Biochemist: The target is a bacterial nucleotidyltransferase domain-containing protein.

Target sequence: MAEKRTSIKKIAQTYVAALKKSHIHVLKAYLFGSYAQHRFSENSDIDIAIVSNDFSGNRFSDRRLIVPLRRSIDKRIDPLPYRPEDFNESDPLVSAILKTGIQIDQ

Starting minibinder sequence: MRRRRRRYRRDFLRLLRDFREMLDAILEIADEYDDPRLRELYRFFTRVMERLMRSPGDKETLIELQFKFEKLFRILDDILEEIERRRR

Structure prediction before any mutation:
Amino acid sequence: MAEKRTSIKKIAQTYVAALKKSHIHVLKAYLFGSYAQHRFSENSDIDIAIVSNDFSGNRFSDRRLIVPLRRSIDKRIDPLPYRPEDFNESDPLVSAILKTGIQIDQ
Amino acid sequence: MRRRRRRYRRDFLRLLRDFREMLDAILEIADEYDDPRLRELYRFFTRVMERLMRSPGDKETLIELQFKFEKLFRILDDILEEIERRRR
Repeated sequence: MAEKRTSIKKIAQTYVAALKKSHIHVLKAYLFGSYAQHRFSENSDIDIAIVSNDFSGNRFSDRRLIVPLRRSIDKRIDPLPYRPEDFNESDPLVSAILKTGIQIDQ
Repeated sequence: MRRRRRRYRRDFLRLLRDFREMLDAILEIADEYDDPRLRELYRFFTRVMERLMRSPGDKETLIELQFKFEKLFRILDDILEEIERRRR
């Protein structure tokens, strides 16, 4: 059964809240990918861009900081860590996220 | 020379760095474990790199390749979670 976008957005909000409780200072967060663009199936990932100065800029180590938190929330969560200086329109993927993504943190 | 092309070249070089980090992680894990999913992950990495090297640099193609690259890290995360679970 396909989930409503509202319920997926709530899952993403819960994940961002968990990051903050784990002392990741989240500057921005965006839901993107299949659920943001209404091109999803039951097995689609919940793609979330997370912007923070707490990240080193190394994808492997930064993912190890934040990926385990998805286990108590939803295993479909696929977080994409960004340092603030990397999260800008000159990056083609970030440009797409900014155009079609749904901002999570209020 | 156009400034938009120079900016995509910088993004391309950063993407190559990210691919090298992924390769290093795969090789480190492969030295420790003989997991067939690591061989499949290496094949996906190779295909993404080959397509990126042949890309004319259009924005839509770069977005697609960047997203596919990030999904390789997702696969690696799943392998690492399983390895950690087995060690308990």

All structures and outcomes here are computational predictions, and none comes from a binding assay.

What does lysine 68 to isoleucine do in the binder's third helix?

Structural biologist: It is predicted to destabilize the complex. Neither side chain makes lasting contact with the target, so local contacts don't explain this, though the binder's Lys59 loses its hydrogen bond to the target's Ser95. The starting sequence remains the working design.

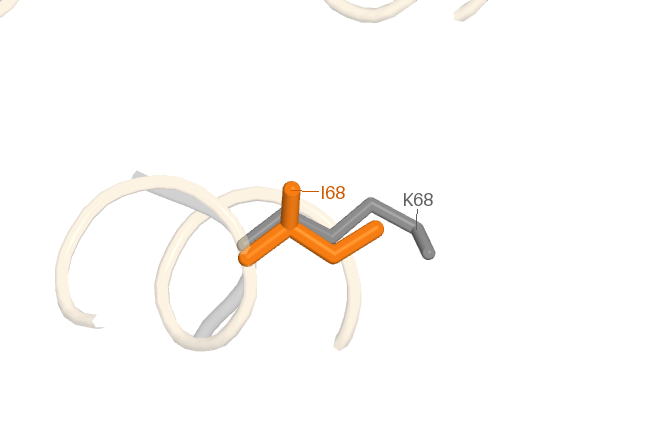
Lysine 68 to isoleucine, with no target residue near enough to draw; close-ups show the old side chain in gray, the new in orange and target residues in blue. The close-ups each come from a single predicted structure, whose polar contacts are dashed; the text counts only contacts that most of the models share.

Biochemist: And aspartate 78 to arginine, on the same helix?

Structural biologist: That too is predicted to destabilize the complex. A salt bridge with the target's Arg70 gives way to two positive charges side by side. The repulsion probably outweighs a new bridge from the binder's Arg14 to the target's Asp86, and Asp78 stays.

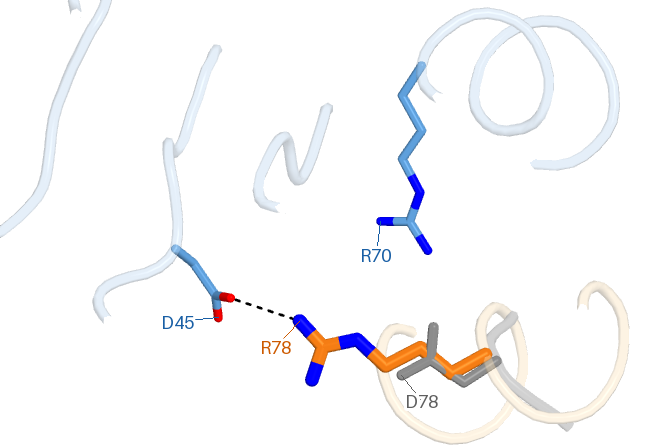
Aspartate 78 to arginine, with the target's Asp45 and Arg70.

Biochemist: How does lysine 59 to leucine fare?

Structural biologist: The prediction is a less stable complex. Lysine rests against the target's Pro92 and hydrogen-bonds to its Ser95. Leucine keeps the proline contact but has no polar tip for the serine, which may be why it falls short.

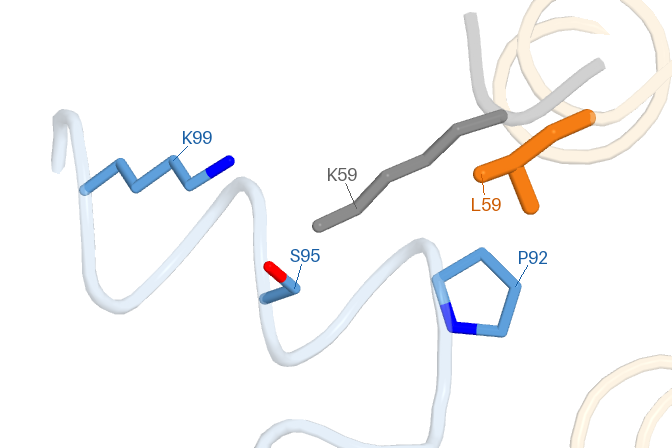
Lysine 59 to leucine, with the target's Pro92, Ser95 and Lys99.

Biochemist: What about arginine 14 to tyrosine, in the first helix?

Structural biologist: Predicted stability is about the same. Arginine only grazes the target's Asp86, while tyrosine hydrogen-bonds to the target's Ser90 and lies against both it and Asp91. The added contacts bring no evident gain, so Arg14 is kept.

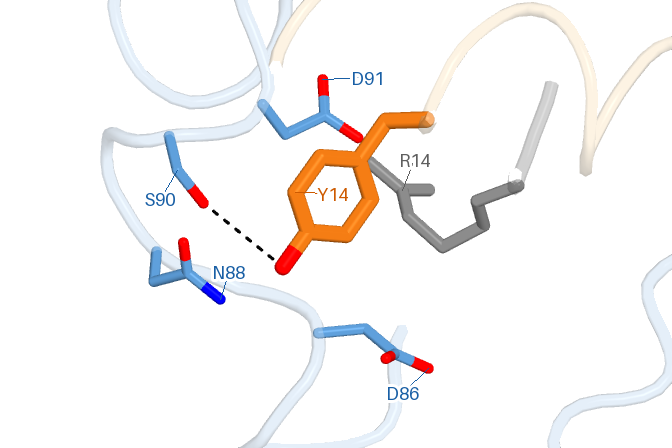
Arginine 14 to tyrosine, with the target's Asp86, Ser90 and Asp91.

Biochemist: Lysine 71 to phenylalanine, in the third helix?

Structural biologist: This is predicted to destabilize the complex severely. Lysine forms salt bridges with the target's Asp45, Asp47 and Asp78, an acidic cluster that an uncharged ring cannot neutralize. That is the likely cause, but the variant's placement is too uncertain to say what phenylalanine touches.

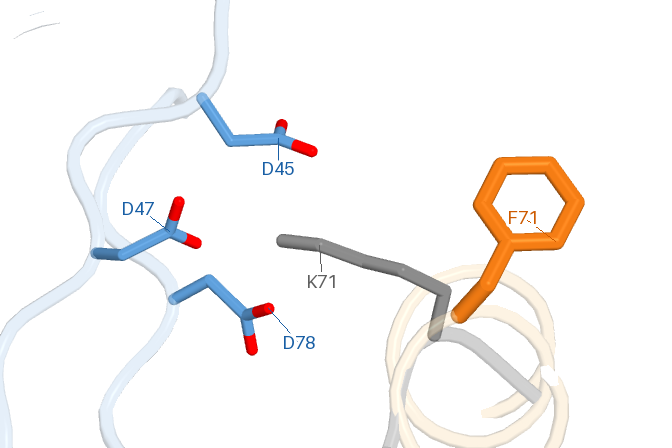
Lysine 71 to phenylalanine, with the target's Asp45, Asp47 and Asp78.

Biochemist: What happens with lysine 59 to valine?

Structural biologist: Valine is predicted to destabilize the complex. It holds neither of lysine's partners on the target, Pro92 and Ser95, presumably being too short and nonpolar. The working design is still the starting one.

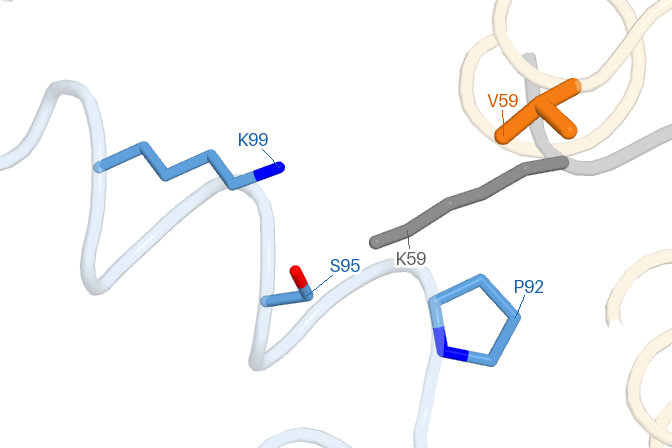
Lysine 59 to valine, with the target's Pro92, Ser95 and Lys99.

Biochemist: And phenylalanine 67 to arginine, also in the third helix?

Structural biologist: It leaves predicted stability essentially unchanged. The ring sits against the target's Phe32 and Asp47, whereas arginine forms a salt bridge with Asp47, and the binder's Arg74 gains contact with the target's Arg76. Charge pairing seems a fair trade for aromatic packing on this mixed surface. Phe67 stays.

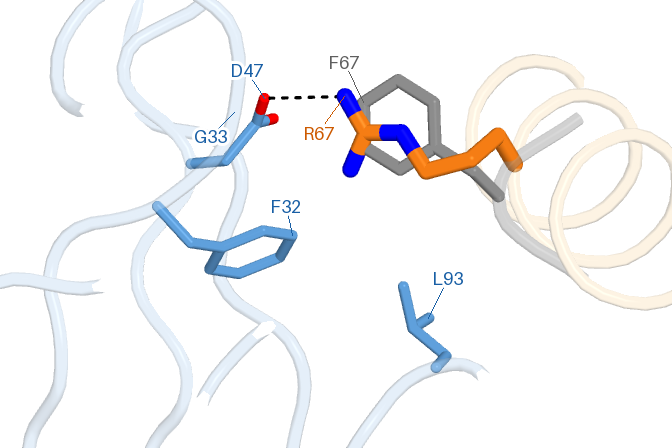
Phenylalanine 67 to arginine, with the target's Phe32, Asp47 and Leu93.

Biochemist: What comes of aspartate 11 to phenylalanine, in the first helix?

Structural biologist: It is predicted to stabilize the complex. Aspartate merely brushes the target's Ser90 and Asp91, while phenylalanine settles against Asp91 and Pro92. Covering the proline and removing a negative charge near Asp91 could both help, even though the binder's Ile63 loses touch with the target's Ala96. Phe11 joins the working design.

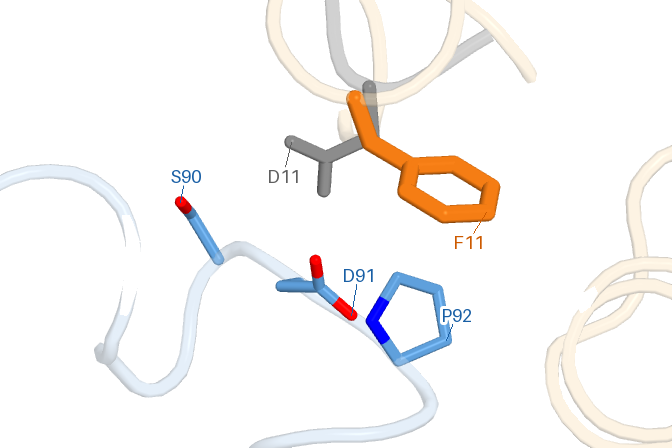
Aspartate 11 to phenylalanine, with the target's Ser90, Asp91 and Pro92.

Biochemist: On that background, what does lysine 59 to phenylalanine do?

Structural biologist: The complex is predicted to be destabilized. The ring still meets the target's Pro92 and removes a positive charge near its Lys99, but the Ser95 hydrogen bond is gone, as with leucine and valine. The binder's Tyr8 and Ile63 also lose the target's Pro92 and Leu93, respectively. Lys59 is retained.

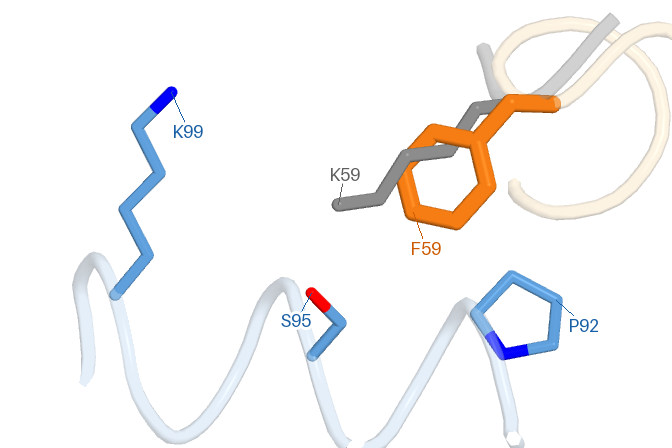
Lysine 59 to phenylalanine, with the target's Pro92, Ser95 and Lys99.

Biochemist: How about arginine 74 to lysine, in the third helix?

Structural biologist: Predicted stability hardly moves. Both residues lie against the target's Asp45 and Asp78 and form a salt bridge with Asp45. Lysine lacks arginine's hydrogen bonds to the target backbone at Lys75 and Ile77, while the binder's Lys71 and Glu81 gain contacts. The shared positive charge may be what matters most. Arg74 stays.

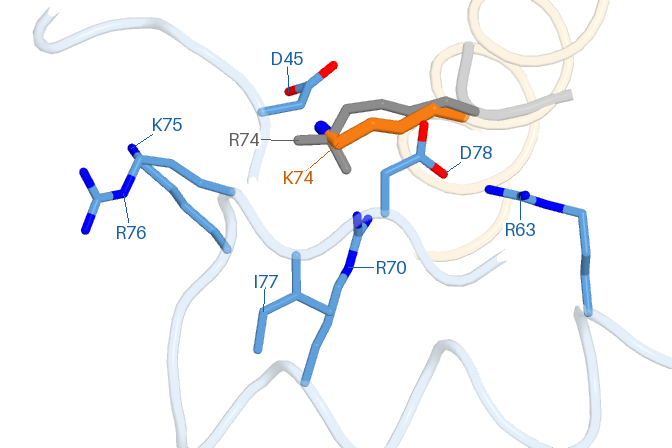
Arginine 74 to lysine, with the target's Asp45, Lys75, Ile77 and Asp78.

Biochemist: And aspartate 77 to glutamate, one turn further along?

Structural biologist: That is predicted to destabilize the complex greatly. Glutamate keeps the salt bridge to the target's Arg63 and the contact with its Val67. Elsewhere, the binder's Leu62 loses the target's Pro92, Glu70 stops packing against the target's Arg59, and Arg74 loses its bond to the target's Ile77 backbone. One extra methylene may be enough to unseat the helix.

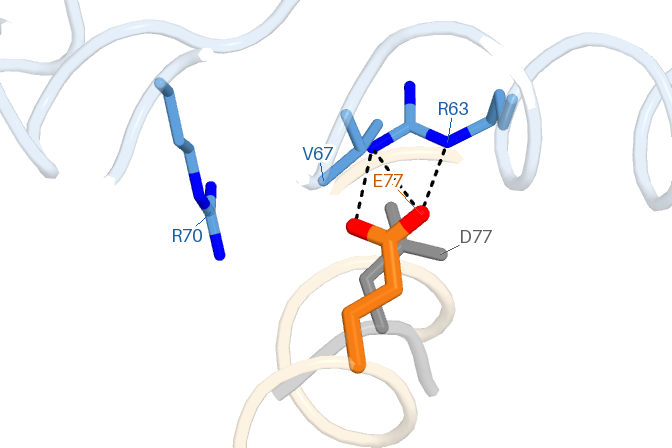
Aspartate 77 to glutamate, with the target's Arg63, Val67 and Arg70.

Biochemist: What about lysine 59 to arginine?

Structural biologist: No real change in stability is predicted. Arginine gives up the target's Pro92 but keeps the hydrogen bond to its Ser95. Since every nonpolar replacement here lost that bond and fared worse, a long side chain with a polar tip seems to suit this pose. Lysine remains.

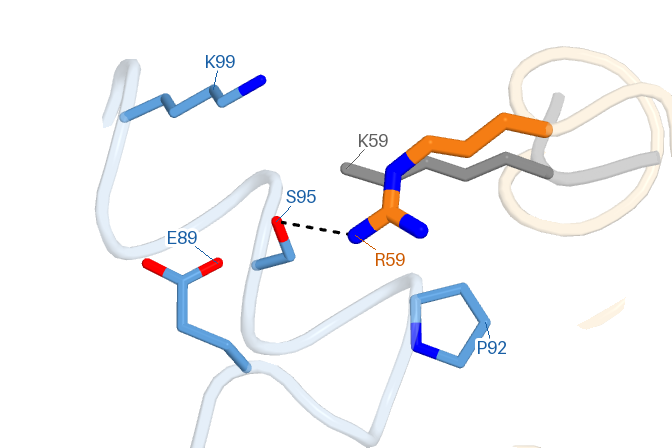
Lysine 59 to arginine, with the target's Pro92, Ser95 and Lys99.

Biochemist: And aspartate 77 to tyrosine?

Structural biologist: It is predicted to destabilize the complex by a large margin. Tyrosine lies against the target's Val67 and Pro68 but forfeits the salt bridge to its Arg63. The binder's Leu62 and Glu70 lose the same packing as with glutamate, and its Lys59 loses the hydrogen bond. Glutamate kept the charge and also fared badly, so size is the likelier common cause. Asp77 stays.

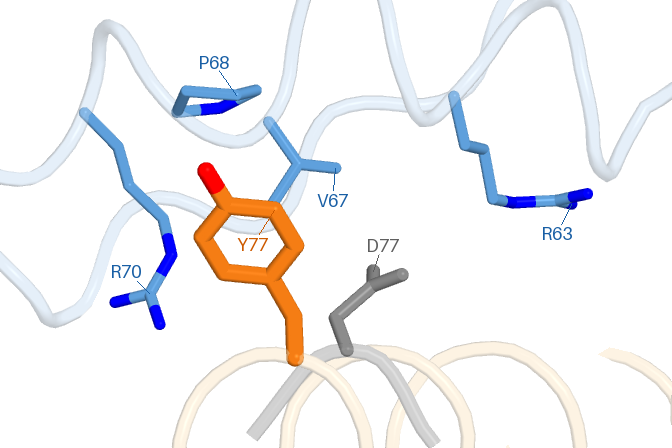
Aspartate 77 to tyrosine, with the target's Arg63, Val67 and Pro68.

Biochemist: What does glutamate 70 to asparagine do, in the middle of that helix?

Structural biologist: This replacement is predicted to stabilize the complex. Glutamate forms a salt bridge with the target's Arg59 and touches its Leu80. Asparagine instead hydrogen-bonds to the target's Arg63 and sits against its Asp78, where a neutral amide should be more comfortable than an acid.

The pose also shifts. The binder's Asp18 and Phe69 now engage the target's Arg63, and Phe67 reaches the target's Leu93, while Lys59, Leu62 and Gln66 lose contacts around the target's Pro92, Leu93 and Ser95. The gain may come from this whole rearrangement. The working design now carries Phe11 and Asn70.

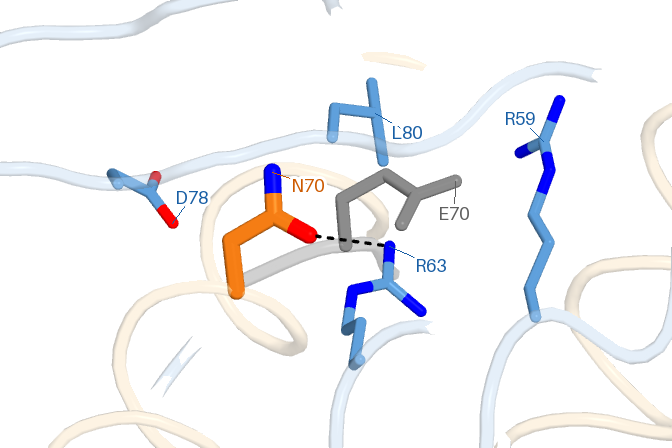
Glutamate 70 to asparagine, with the target's Arg59, Arg63, Asp78 and Leu80.

Biochemist: From there, how does phenylalanine 73 to leucine fare, one turn along?

Structural biologist: Leucine is predicted to destabilize the complex. The ring spans the target's Phe60, Arg63, Arg64 and Val67, and leucine reaches only Arg63. The pose moves again, with the binder's Asp18 and Phe69 switching to the target's Arg59 and Asn70 losing its hydrogen bond. A broad, flat side chain appears to fill this patch better, and Phe73 is kept.

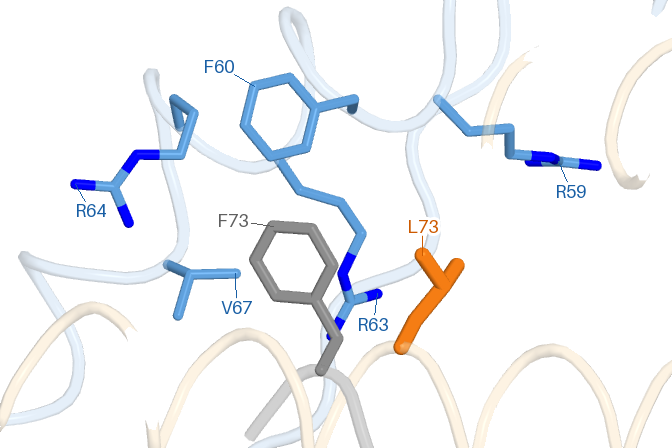
Phenylalanine 73 to leucine, with the target's Phe60, Arg63, Arg64 and Val67.

Biochemist: Aspartate 18 to proline, in the first helix?

Structural biologist: The predicted destabilization is large. The salt bridge to the target's Arg63 disappears, and proline finds no stable partner. Lacking a backbone amide hydrogen, it may also distort the helix. New contacts from the binder's Gln66 and Asn70 don't compensate, so Asp18 stays.

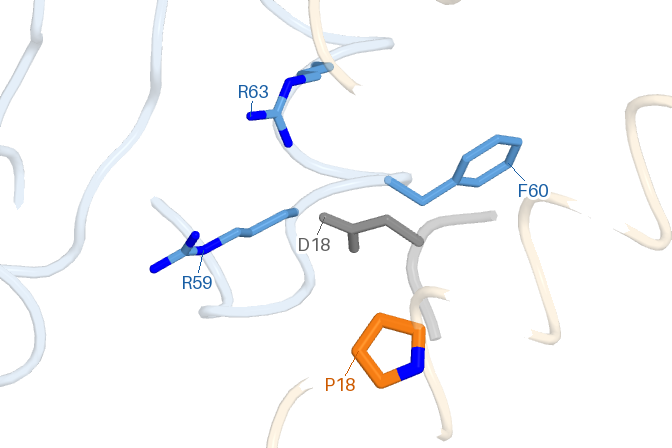
Aspartate 18 to proline, with the target's Arg59, Phe60 and Arg63.

Biochemist: What about isoleucine 63 to leucine, in the third helix?

Structural biologist: The complex is predicted to be about as stable as before. Isoleucine touches the target's Pro92 and Leu93, and leucine only Leu93. Either hydrophobic shape seems adequate, and isoleucine remains.

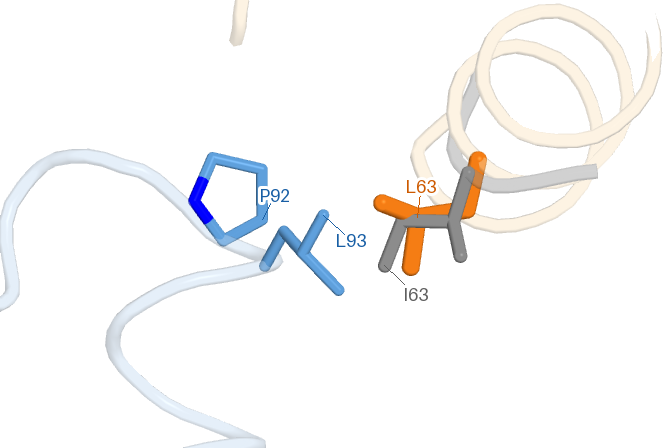
Isoleucine 63 to leucine, with the target's Pro92 and Leu93.

Biochemist: And glutamate 21 to histidine, in the first helix?

Structural biologist: It makes little difference to predicted stability. Glutamate hydrogen-bonds to the target's Asn58 and leans on its Phe60, while histidine only skims them. Those contacts apparently contribute little. Glu21 is retained.

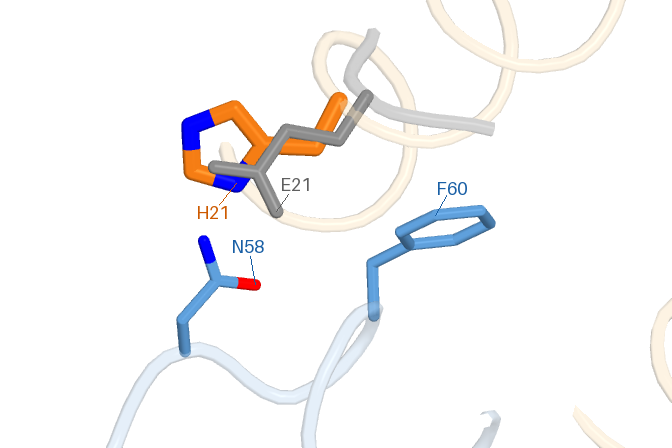
Glutamate 21 to histidine, with the target's Asn58 and Phe60.

Biochemist: What does phenylalanine 11 to isoleucine do?

Structural biologist: Predicted stability holds roughly level. Isoleucine keeps contact with the target's Asp91 but not its Pro92. The binder's Asp18 swaps the target's Arg63 for Arg59, and Gln66 and Phe69 pick up packing contacts. In this pose, being nonpolar may matter more than being aromatic. Phe11 stays.

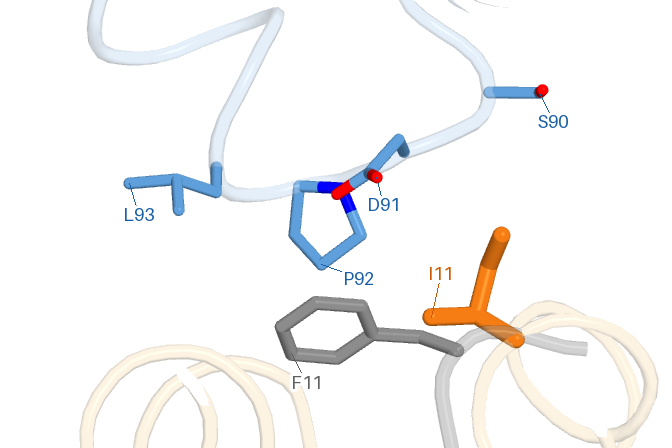
Phenylalanine 11 to isoleucine, with the target's Asp91, Pro92 and Leu93.

Biochemist: Which design comes out best overall?

Structural biologist: The one combining aspartate 11 to phenylalanine with glutamate 70 to asparagine. It is predicted to form a far more stable complex than the starting design, with a confidently modelled interface.

Final sequence: MRRRRRRYRRFFLRLLRDFREMLDAILEIADEYDDPRLRELYRFFTRVMERLMRSPGDKETLIELQFKFNKLFRILDDILEEIERRRR

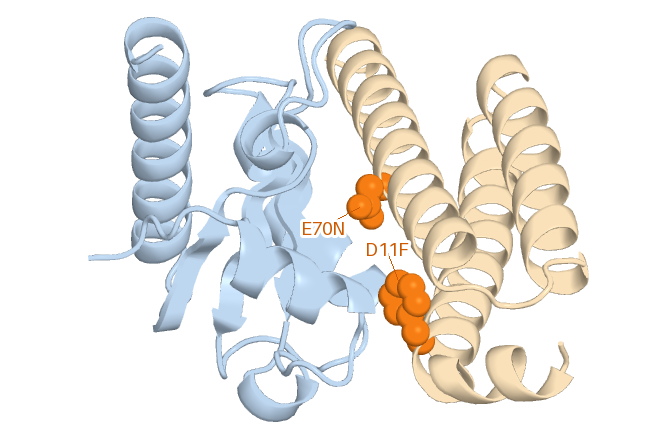
The whole final complex, with the target in pale blue, the binder in pale orange and side chains that differ from the start as orange spheres.

Biochemist: So what does this target want from a binder?

Structural biologist: The predictions favor nonpolar cover on two patches. Phenylalanine or isoleucine at binder position 11, with isoleucine or leucine at 63, suits the target's Asp91 to Leu93 stretch. An aromatic ring at 73 suits the helical surface from the target's Phe60 to Val67.

Around those, they favor matched polar groups. The binder's Asp18 and neutral Asn70 engage the target's Arg63, and its Asp77 and Asp78 pair with the target's Arg70 in the final pose. Arginine or lysine at binder position 74 meets the target's Asp45. Lysine at 71 and lysine or arginine at 59 are also preferred, though that evidence predates the shift in pose, after which Lys71's salt bridges and Lys59's hydrogen bond are absent.

The predictions argue against enlarging binder residue 77, making 78 positive, trading the ring at 73 for leucine, putting proline at 18, or placing the nonpolar residues tried at 59, 68 and 71.